The binder, a nanobody (VHH), covered a largely helical surface on a tetratrico peptide repeat group 5 domain-containing protein from Lacticaseibacillus camelliae, where aromatic and aliphatic side chains lay among charged ones. All structures and binding effects here were computed estimates and would need confirming by experiment.

Target sequence: MLDEDGRRRYLQQLVQRASELAKDHRSTWQIWTALGQAQLDLGDHQGAAATLHAARTACAPAAPITYLALAIAYAARNWRGVTQALHTLSDQPLGDLTAQQQETLTLLRRGADETG

Starting binder: QVQLQESGGGLVQAGGSLRLSCAASGTRYGLVDMGWYRQAPGKERELVAGIKLFGSSNYADSVKGRFTISRDNAKNTVYLQMNSLKPEDTAVYYCAVEELRSLTRGEVEEYWGQGTQVTVSS

Computed backbone of the complex, before any changes:
Amino acid sequence: MLDEDGRRRYLQQLVQRASELAKDHRSTWQIWTALGQAQLDLGDHQGAAATLHAARTACAPAAPITYLALAIAYAARNWRGVTQALHTLSDQPLGDLTAQQQETLTLLRRGADETG
Amino acid sequence: QVQLQESGGGLVQAGGSLRLSCAASGTRYGLVDMGWYRQAPGKERELVAGIKLFGSSNYADSVKGRFTISRDNAKNTVYLQMNSLKPEDTAVYYCAVEELRSLTRGEVEEYWGQGTQVTVSS
């Protein structure tokens, strides 16, 4: 595993490269979600939110984009946003999410206090 | 409620390694953020390493590059791999976890382990 300085440099390089690629590949959700997550990992919450907005403008709806919205809302402790993103995900195919991402959804849904 | 069982502490020579484990049981809900803290005699408890549900990890400056936090969600377990140990790392190490009990009300409950002693001899 990279040390903390190496991890930060990797994430900064990822942000720079993904930003450049998004200009030429606007409908590719893989680029937008990688960019947004790297911004979150660096603590750039405003950048991640801007990336999410751009992704929603450029891409058709997809579970990985909604998952990015979920991660951003969670980081902001925006529980209403977390609940909304989870609700949206229940109507989307989840095949584009990783196993770890699907496990995270399962954990959050255990804590969802539905209107039940 | 959630019960935490730490293990893996003990006595080790400087330069050595230990792996701490903290297994959570009794949770009805998902565990979200997890972390390790330590407290040396006469000092305040300090964060050593934290790991967020969405994979971000953070470390105290004093342990960066030597310690690694990880989690196994299937086992509700958080780990701390401690390499290149120094006498200054001697402390009681505590795990802490957050259980998200209600998304709509924002109810998060924090649980702490009993602590495990790590002693690094010179």

Residues were numbered sequentially along each chain, without an antibody scheme. At the start, the binder's CDR2 rested against target Y74 and its neighbours, CDR3 lay over target W79, and acidic residues from CDR1 and CDR3 paired with target R77. Each round mutated the best design so far, called the baseline, and was compared with it. Mutations were carried forward only where stated.

## Round 1: F54N and L103W

Predicted binding, given F54N and L103W, dropped sharply. In the baseline, binder F54 in CDR2 nestled among target Y67, L70, A71, Y74 and T104, while binder L103 in CDR3 met target W79, V82 and A112. The variant could not be placed reliably. Losing the aromatic ring, crowding the leucine's site, or both could have been responsible.

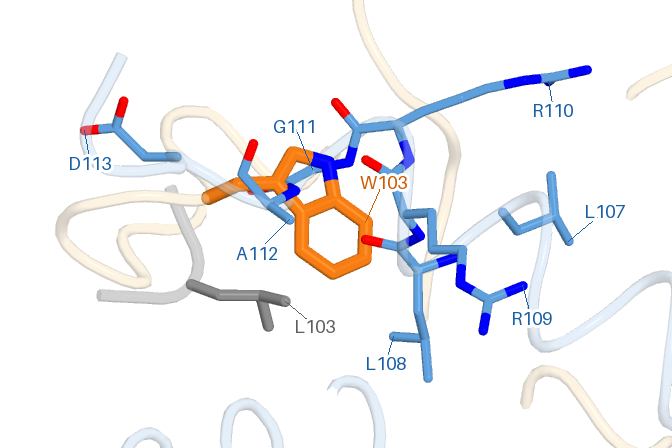
L103W overlaid on the earlier pose, with the old side chain gray, the new one orange and target residues L107 to D113 blue. Only one of the repeated predictions is pictured each time, with dashes for its possible hydrogen bonds; the text follows the consensus of the predictions, so the two can differ.

## Round 2: Y29K

The expected effect of Y29K on affinity was beneficial. The CDR1 tyrosine had only grazed target R110 and G111; lysine did the same and also brushed target E114. Attraction to that glutamate may have helped, although such light contacts were thin evidence. This design became the baseline.

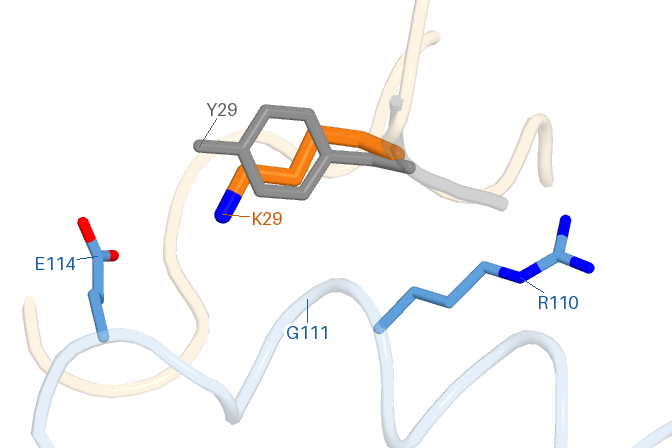
Y29K with target R110, G111 and E114.

## Round 3: L103N

The binder bearing L103N was predicted to underperform the baseline. Leucine had rested against target W79, V82 and A112, with a hydrogen bond between its backbone and that of target G111. Asparagine kept no lasting contact, suggesting that a short polar amide was a poor match for this nonpolar patch.

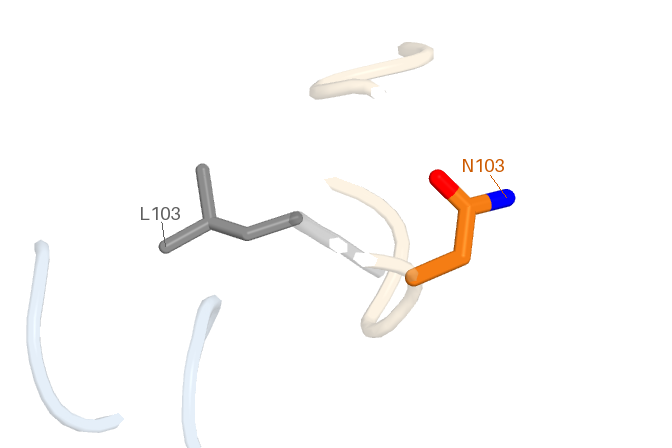
L103N, with the old binder overlaid on the new pose and no target residue near enough to draw.

## Round 4: L53W and E98W

With L53W and E98W, modelled binding fell steeply. Binder L53 in CDR2 had fitted against target Y74, T104 and L108, and binder E98 in CDR3 had formed a salt bridge with target R77. No dependable binding arrangement emerged. The tryptophans added bulk and removed a charge, and the two effects could not be separated.

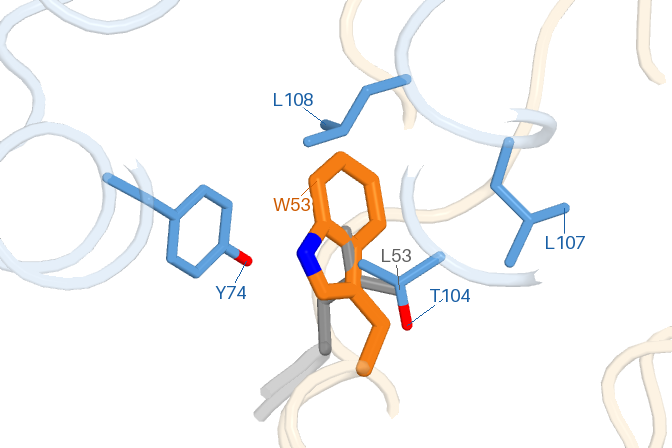
L53W overlaid on the earlier pose, with target Y74, T104, L107 and L108.

## Round 5: R105S and V108Y

The computed effect of R105S with V108Y on affinity was detrimental. In CDR3, serine lightly touched target W79, where arginine had made no stable contact. Tyrosine retained valine's contact with W79 and also leaned on target R77, hydrogen bonding to it. However, binder L100 left W79 and binder S56 lost its hydrogen bond to target D41, so the local gains may have come at the expense of fit elsewhere.

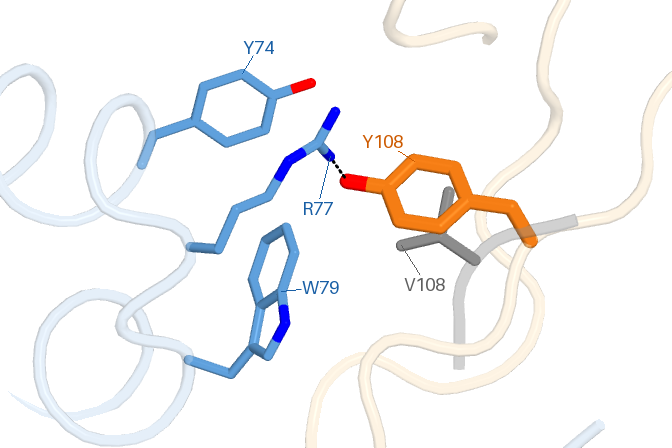
V108Y with target Y74, R77 and W79.

## Round 6: F54Y and Y59G

The binder carrying F54Y and Y59G fell short of the baseline in predicted binding. Of phenylalanine's packing partners, tyrosine kept only target Y74, adding a backbone hydrogen bond to target Q100. Glycine, also in CDR2, gave up a faint contact with target E4. Binder L103 gained target T83, while binder S56 lost its bond to target D41. The added hydroxyl may have suited the nonpolar site poorly, or glycine may have loosened the binder.

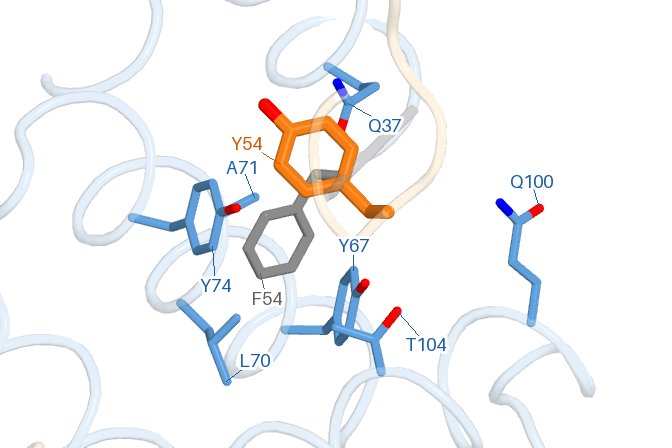
F54Y with target Q37, Y67, L70, A71, Y74, Q100 and T104.

## Round 7: S56Y and L103Q

Computed binding, given S56Y and L103Q, dropped. In CDR2, serine's hydrogen bond to target D41 gave way to tyrosine lying against target R7 and D41. Glutamine stayed beside target A112 and hydrogen bonded to target T83 and the backbone of L108, but left target W79 and V82. The polar bonds possibly failed to repay the lost hydrophobic contact, although neither mutation was tested alone.

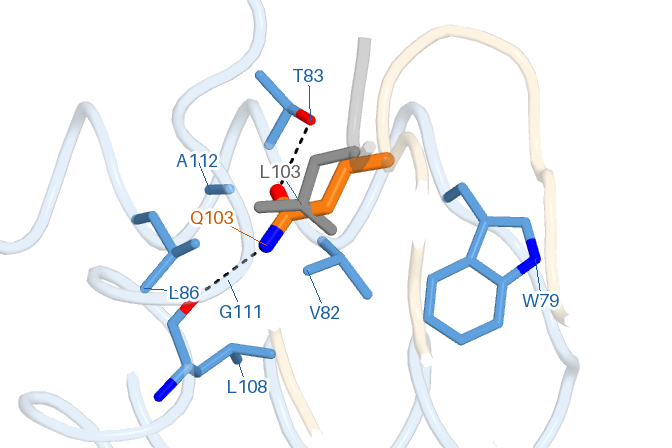
L103Q with target W79, V82, T83, L86, L108, G111 and A112.

## Round 8: S56V and L103I

Essentially no effect on affinity was expected from S56V with L103I. Valine touched target D41 without serine's hydrogen bond. Isoleucine preserved the contacts with target W79, V82 and A112, though its backbone bond to target G111 disappeared, as did binder L100's contact there. Nonpolar coverage seemed to matter more than either hydrogen bond.

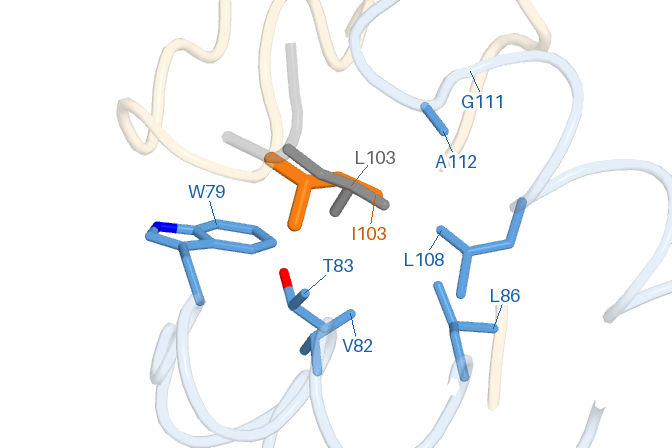
L103I with target W79, V82, T83, L86, L108, G111 and A112.

## Round 9: L53E

The binder bearing L53E was predicted to underperform the baseline by a wide margin. Leucine had sat against target Y74, T104 and L108, whereas the glutamate variant yielded no trustworthy complex. Burying a carboxylate without a countercharge is costly, which probably explained why this single mutation was so damaging.

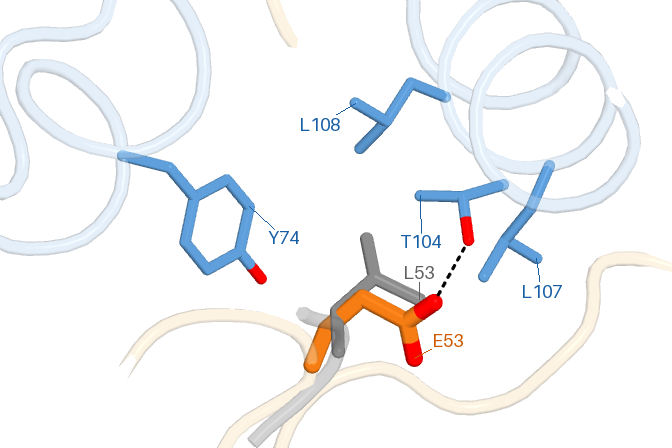
L53E with target Y74, T104, L107 and L108.

## Round 10: R101K

With R101K, predicted binding stayed about level. Both side chains were positively charged and merely skimmed target G111 from CDR3, so little changed locally. Binder S56 lost its hydrogen bond to target D41 without evident cost.

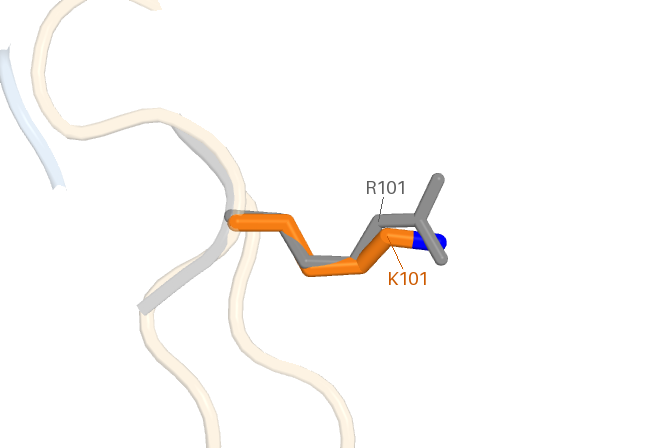
R101K, with no target residue near enough to draw.

## Round 11: L103M

The modelled effect of L103M on affinity was negligible. Methionine covered target W79, V82 and A112 as leucine had and extended to target L86, but lacked the backbone bond to target G111. A flexible hydrophobic chain of similar size appeared to be an adequate substitute.

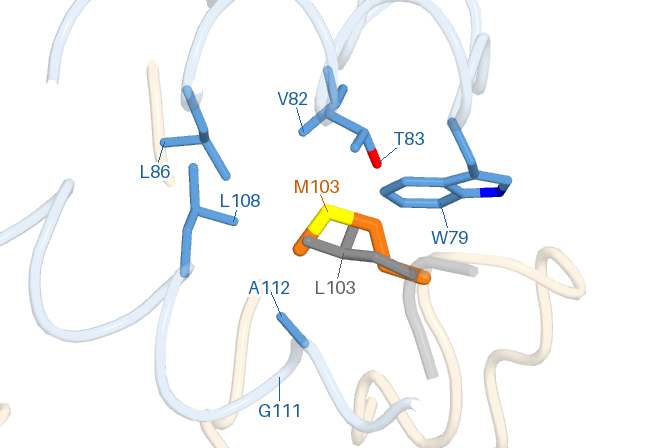
L103M with target W79, V82, T83, L86, L108, G111 and A112.

## Round 12: G106A

The binder with G106A was predicted to perform much like the baseline. Adding a methyl group in CDR3 turned a glancing contact with target W79 into a closer one. Meanwhile binder L100 lost W79 and binder S56 lost its bond to target D41, so gains and losses may have cancelled.

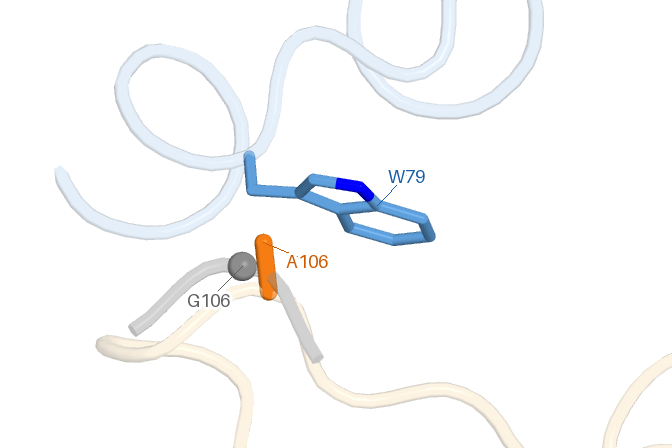
G106A with target W79.

## Round 13: D33Q and L103Q

Modelled binding, given D33Q and L103Q, dropped heavily. Binder D33 in CDR1 had made a hydrogen bond to target Y74 and a salt bridge to target R77. Neutral glutamine kept neither, and binder E98's bridge to R77 vanished too. Binder Q103 again left target W79 and V82, retaining A112 and bonding to the target's L108 backbone. Binder S56 switched from target D41 to R7, and framework K64 left target E4.

The decline exceeded that of round 7, which shared L103Q. This suggested, without isolating it, a role for the charge pairing around R77.

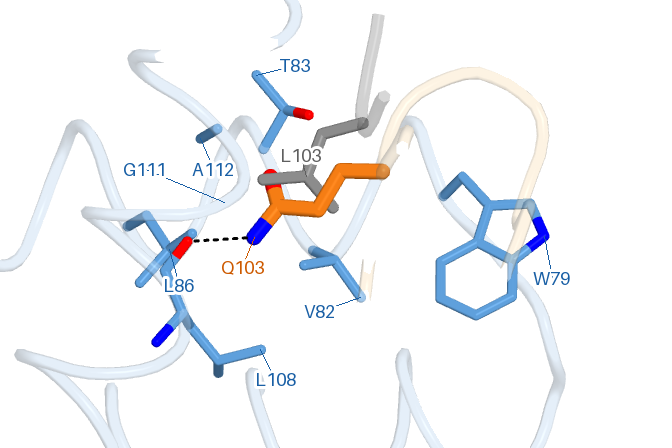
L103Q with target W79, V82, T83, L86, L108, G111 and A112.

## Round 14: F54G and L103Y

The predicted effect of F54G with L103Y on affinity was strongly detrimental. Glycine removed the ring that had lain by target Y67 and Y74, while tyrosine put a larger, more polar group where leucine had met target W79. The variant's placement was too uncertain to assign contacts, and, as in round 1, either mutation could have contributed.

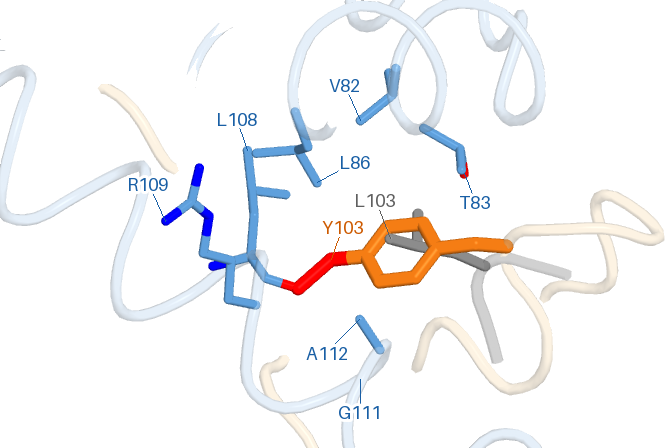
L103Y with target V82, T83, L86, L108, R109, G111 and A112.

## Round 15: G55L and T104S

The binder bearing G55L and T104S outperformed the baseline in computed binding. Leucine reached target L40 from a CDR2 position that had made no lasting contact. Its neighbours gained hydrogen bonds: binder F54 through its backbone to target Q37, and binder S56 to target R7 and, through its backbone, to target D41. In CDR3, serine gave up threonine's faint contact with target E114. The contacts pointed to a broader CDR2 footprint, but neither mutation was isolated. Both entered the baseline.

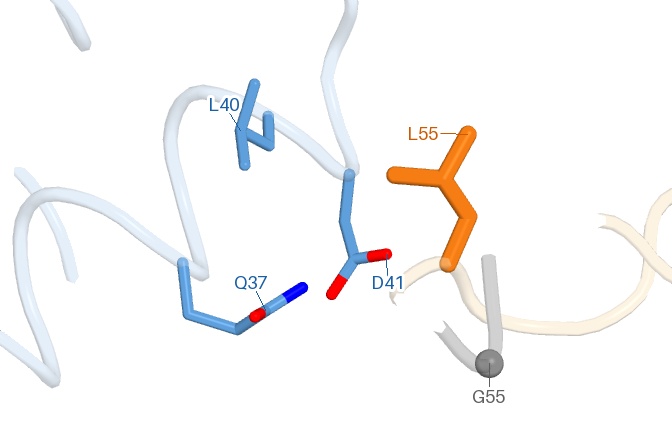
G55L with target Q37, L40 and D41.

## Round 16: F54L and L103D

With F54L and L103D, predicted binding fell far below the baseline. Binder L54 retained target Y67, Y74 and T104 but lost target L70, A71 and L108 and the bond to Q37. Aspartate disengaged from the target's W79 patch. Binder L53 and L55 made new contacts around target Y74, while binder D33 stopped packing against it. An underfilled aromatic site and a charge facing a nonpolar surface were both plausible causes.

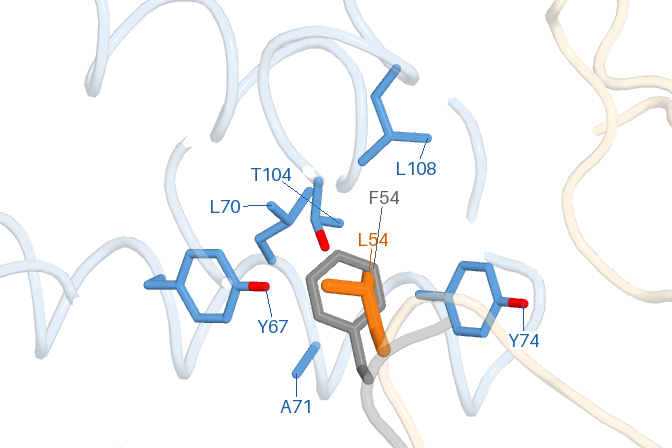
F54L with target Y67, L70, A71, Y74, T104 and L108.

## Round 17: K29Y and G30W

The expected effect of K29Y with G30W on affinity was severely detrimental. The restored CDR1 tyrosine lost lysine's light contacts with target R110 and G111. Tryptophan pressed against target L107 and L108, where glycine had only grazed R110. Packing was lost between binder D33 and target Y74, and between binder L103 and target T83. Besides the reversal of round 2, the bulky ring may have displaced the loop.

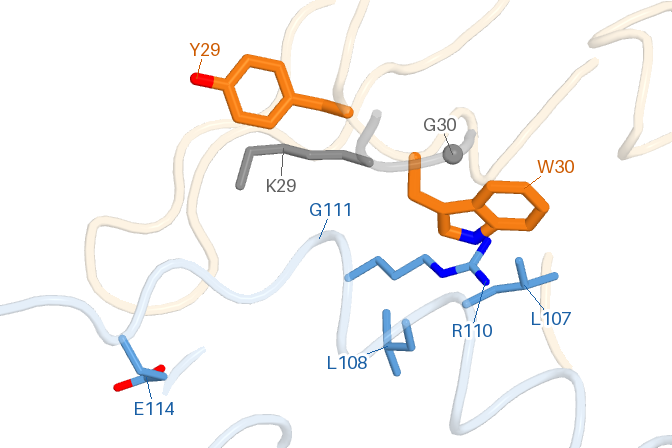
G30W and K29Y with target L107, L108, R110, G111 and E114.

## Round 18: V32I and S57P

The binder carrying V32I and S57P was predicted to outperform the baseline. Isoleucine in CDR1 lay against target Y74 just as valine had, and neither serine nor proline in CDR2 engaged the target consistently. The contacts therefore did not explain the gain, though a snugger fit or a stiffer loop was possible. Both mutations were kept.

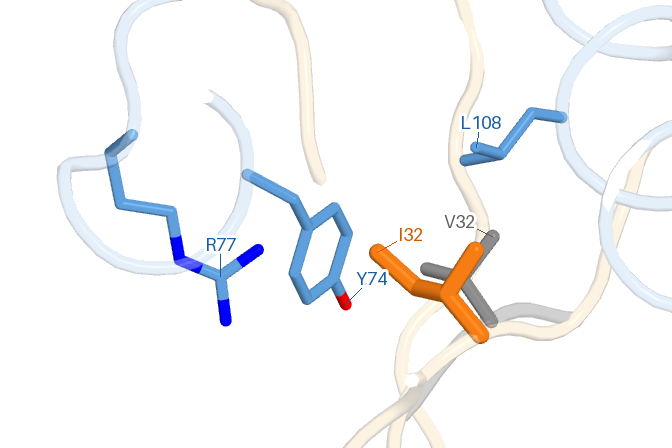
V32I with target Y74, R77 and L108.

## The resulting design

The best design combined Y29K, V32I, G55L, S57P and T104S. It had a confidently modelled interface and was predicted to bind far better than the starting binder.

Final sequence: QVQLQESGGGLVQAGGSLRLSCAASGTRKGLIDMGWYRQAPGKERELVAGIKLFLSPNYADSVKGRFTISRDNAKNTVYLQMNSLKPEDTAVYYCAVEELRSLSRGEVEEYWGQGTQVTVSS

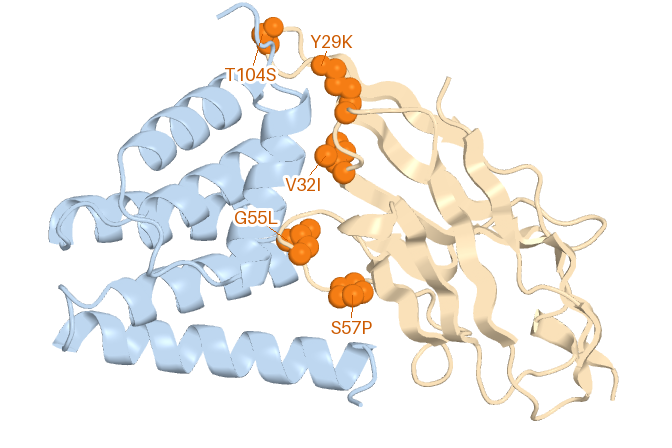
The final complex, with the target pale blue, the binder pale orange and the side chains that differ from the start as orange spheres.

## What the target wanted

The predictions favored two hydrophobic anchors, supported by charge pairing. In CDR2, they favored nonpolar L53 and the phenyl ring of F54 against the surface around target Y74. In CDR3, they favored a medium-sized hydrophobic residue at 103, facing target W79, V82 and A112: leucine, methionine or, tested alongside S56V, isoleucine. Acidic binder D33 and E98 paired with target R77 in both the starting and final designs.

Elsewhere on the binder, the predictions favored K29, L55 together with S104, and I32 together with P57. They tolerated R101K, G106A and loss of the S56 hydrogen bond to target D41. The clearest things to avoid were a negative charge at binder 53 and a small polar side chain at 103. Paired mutations also argued, less directly, against replacing F54, removing either acid, or adding large aromatic residues at the interface, even where they made new contacts.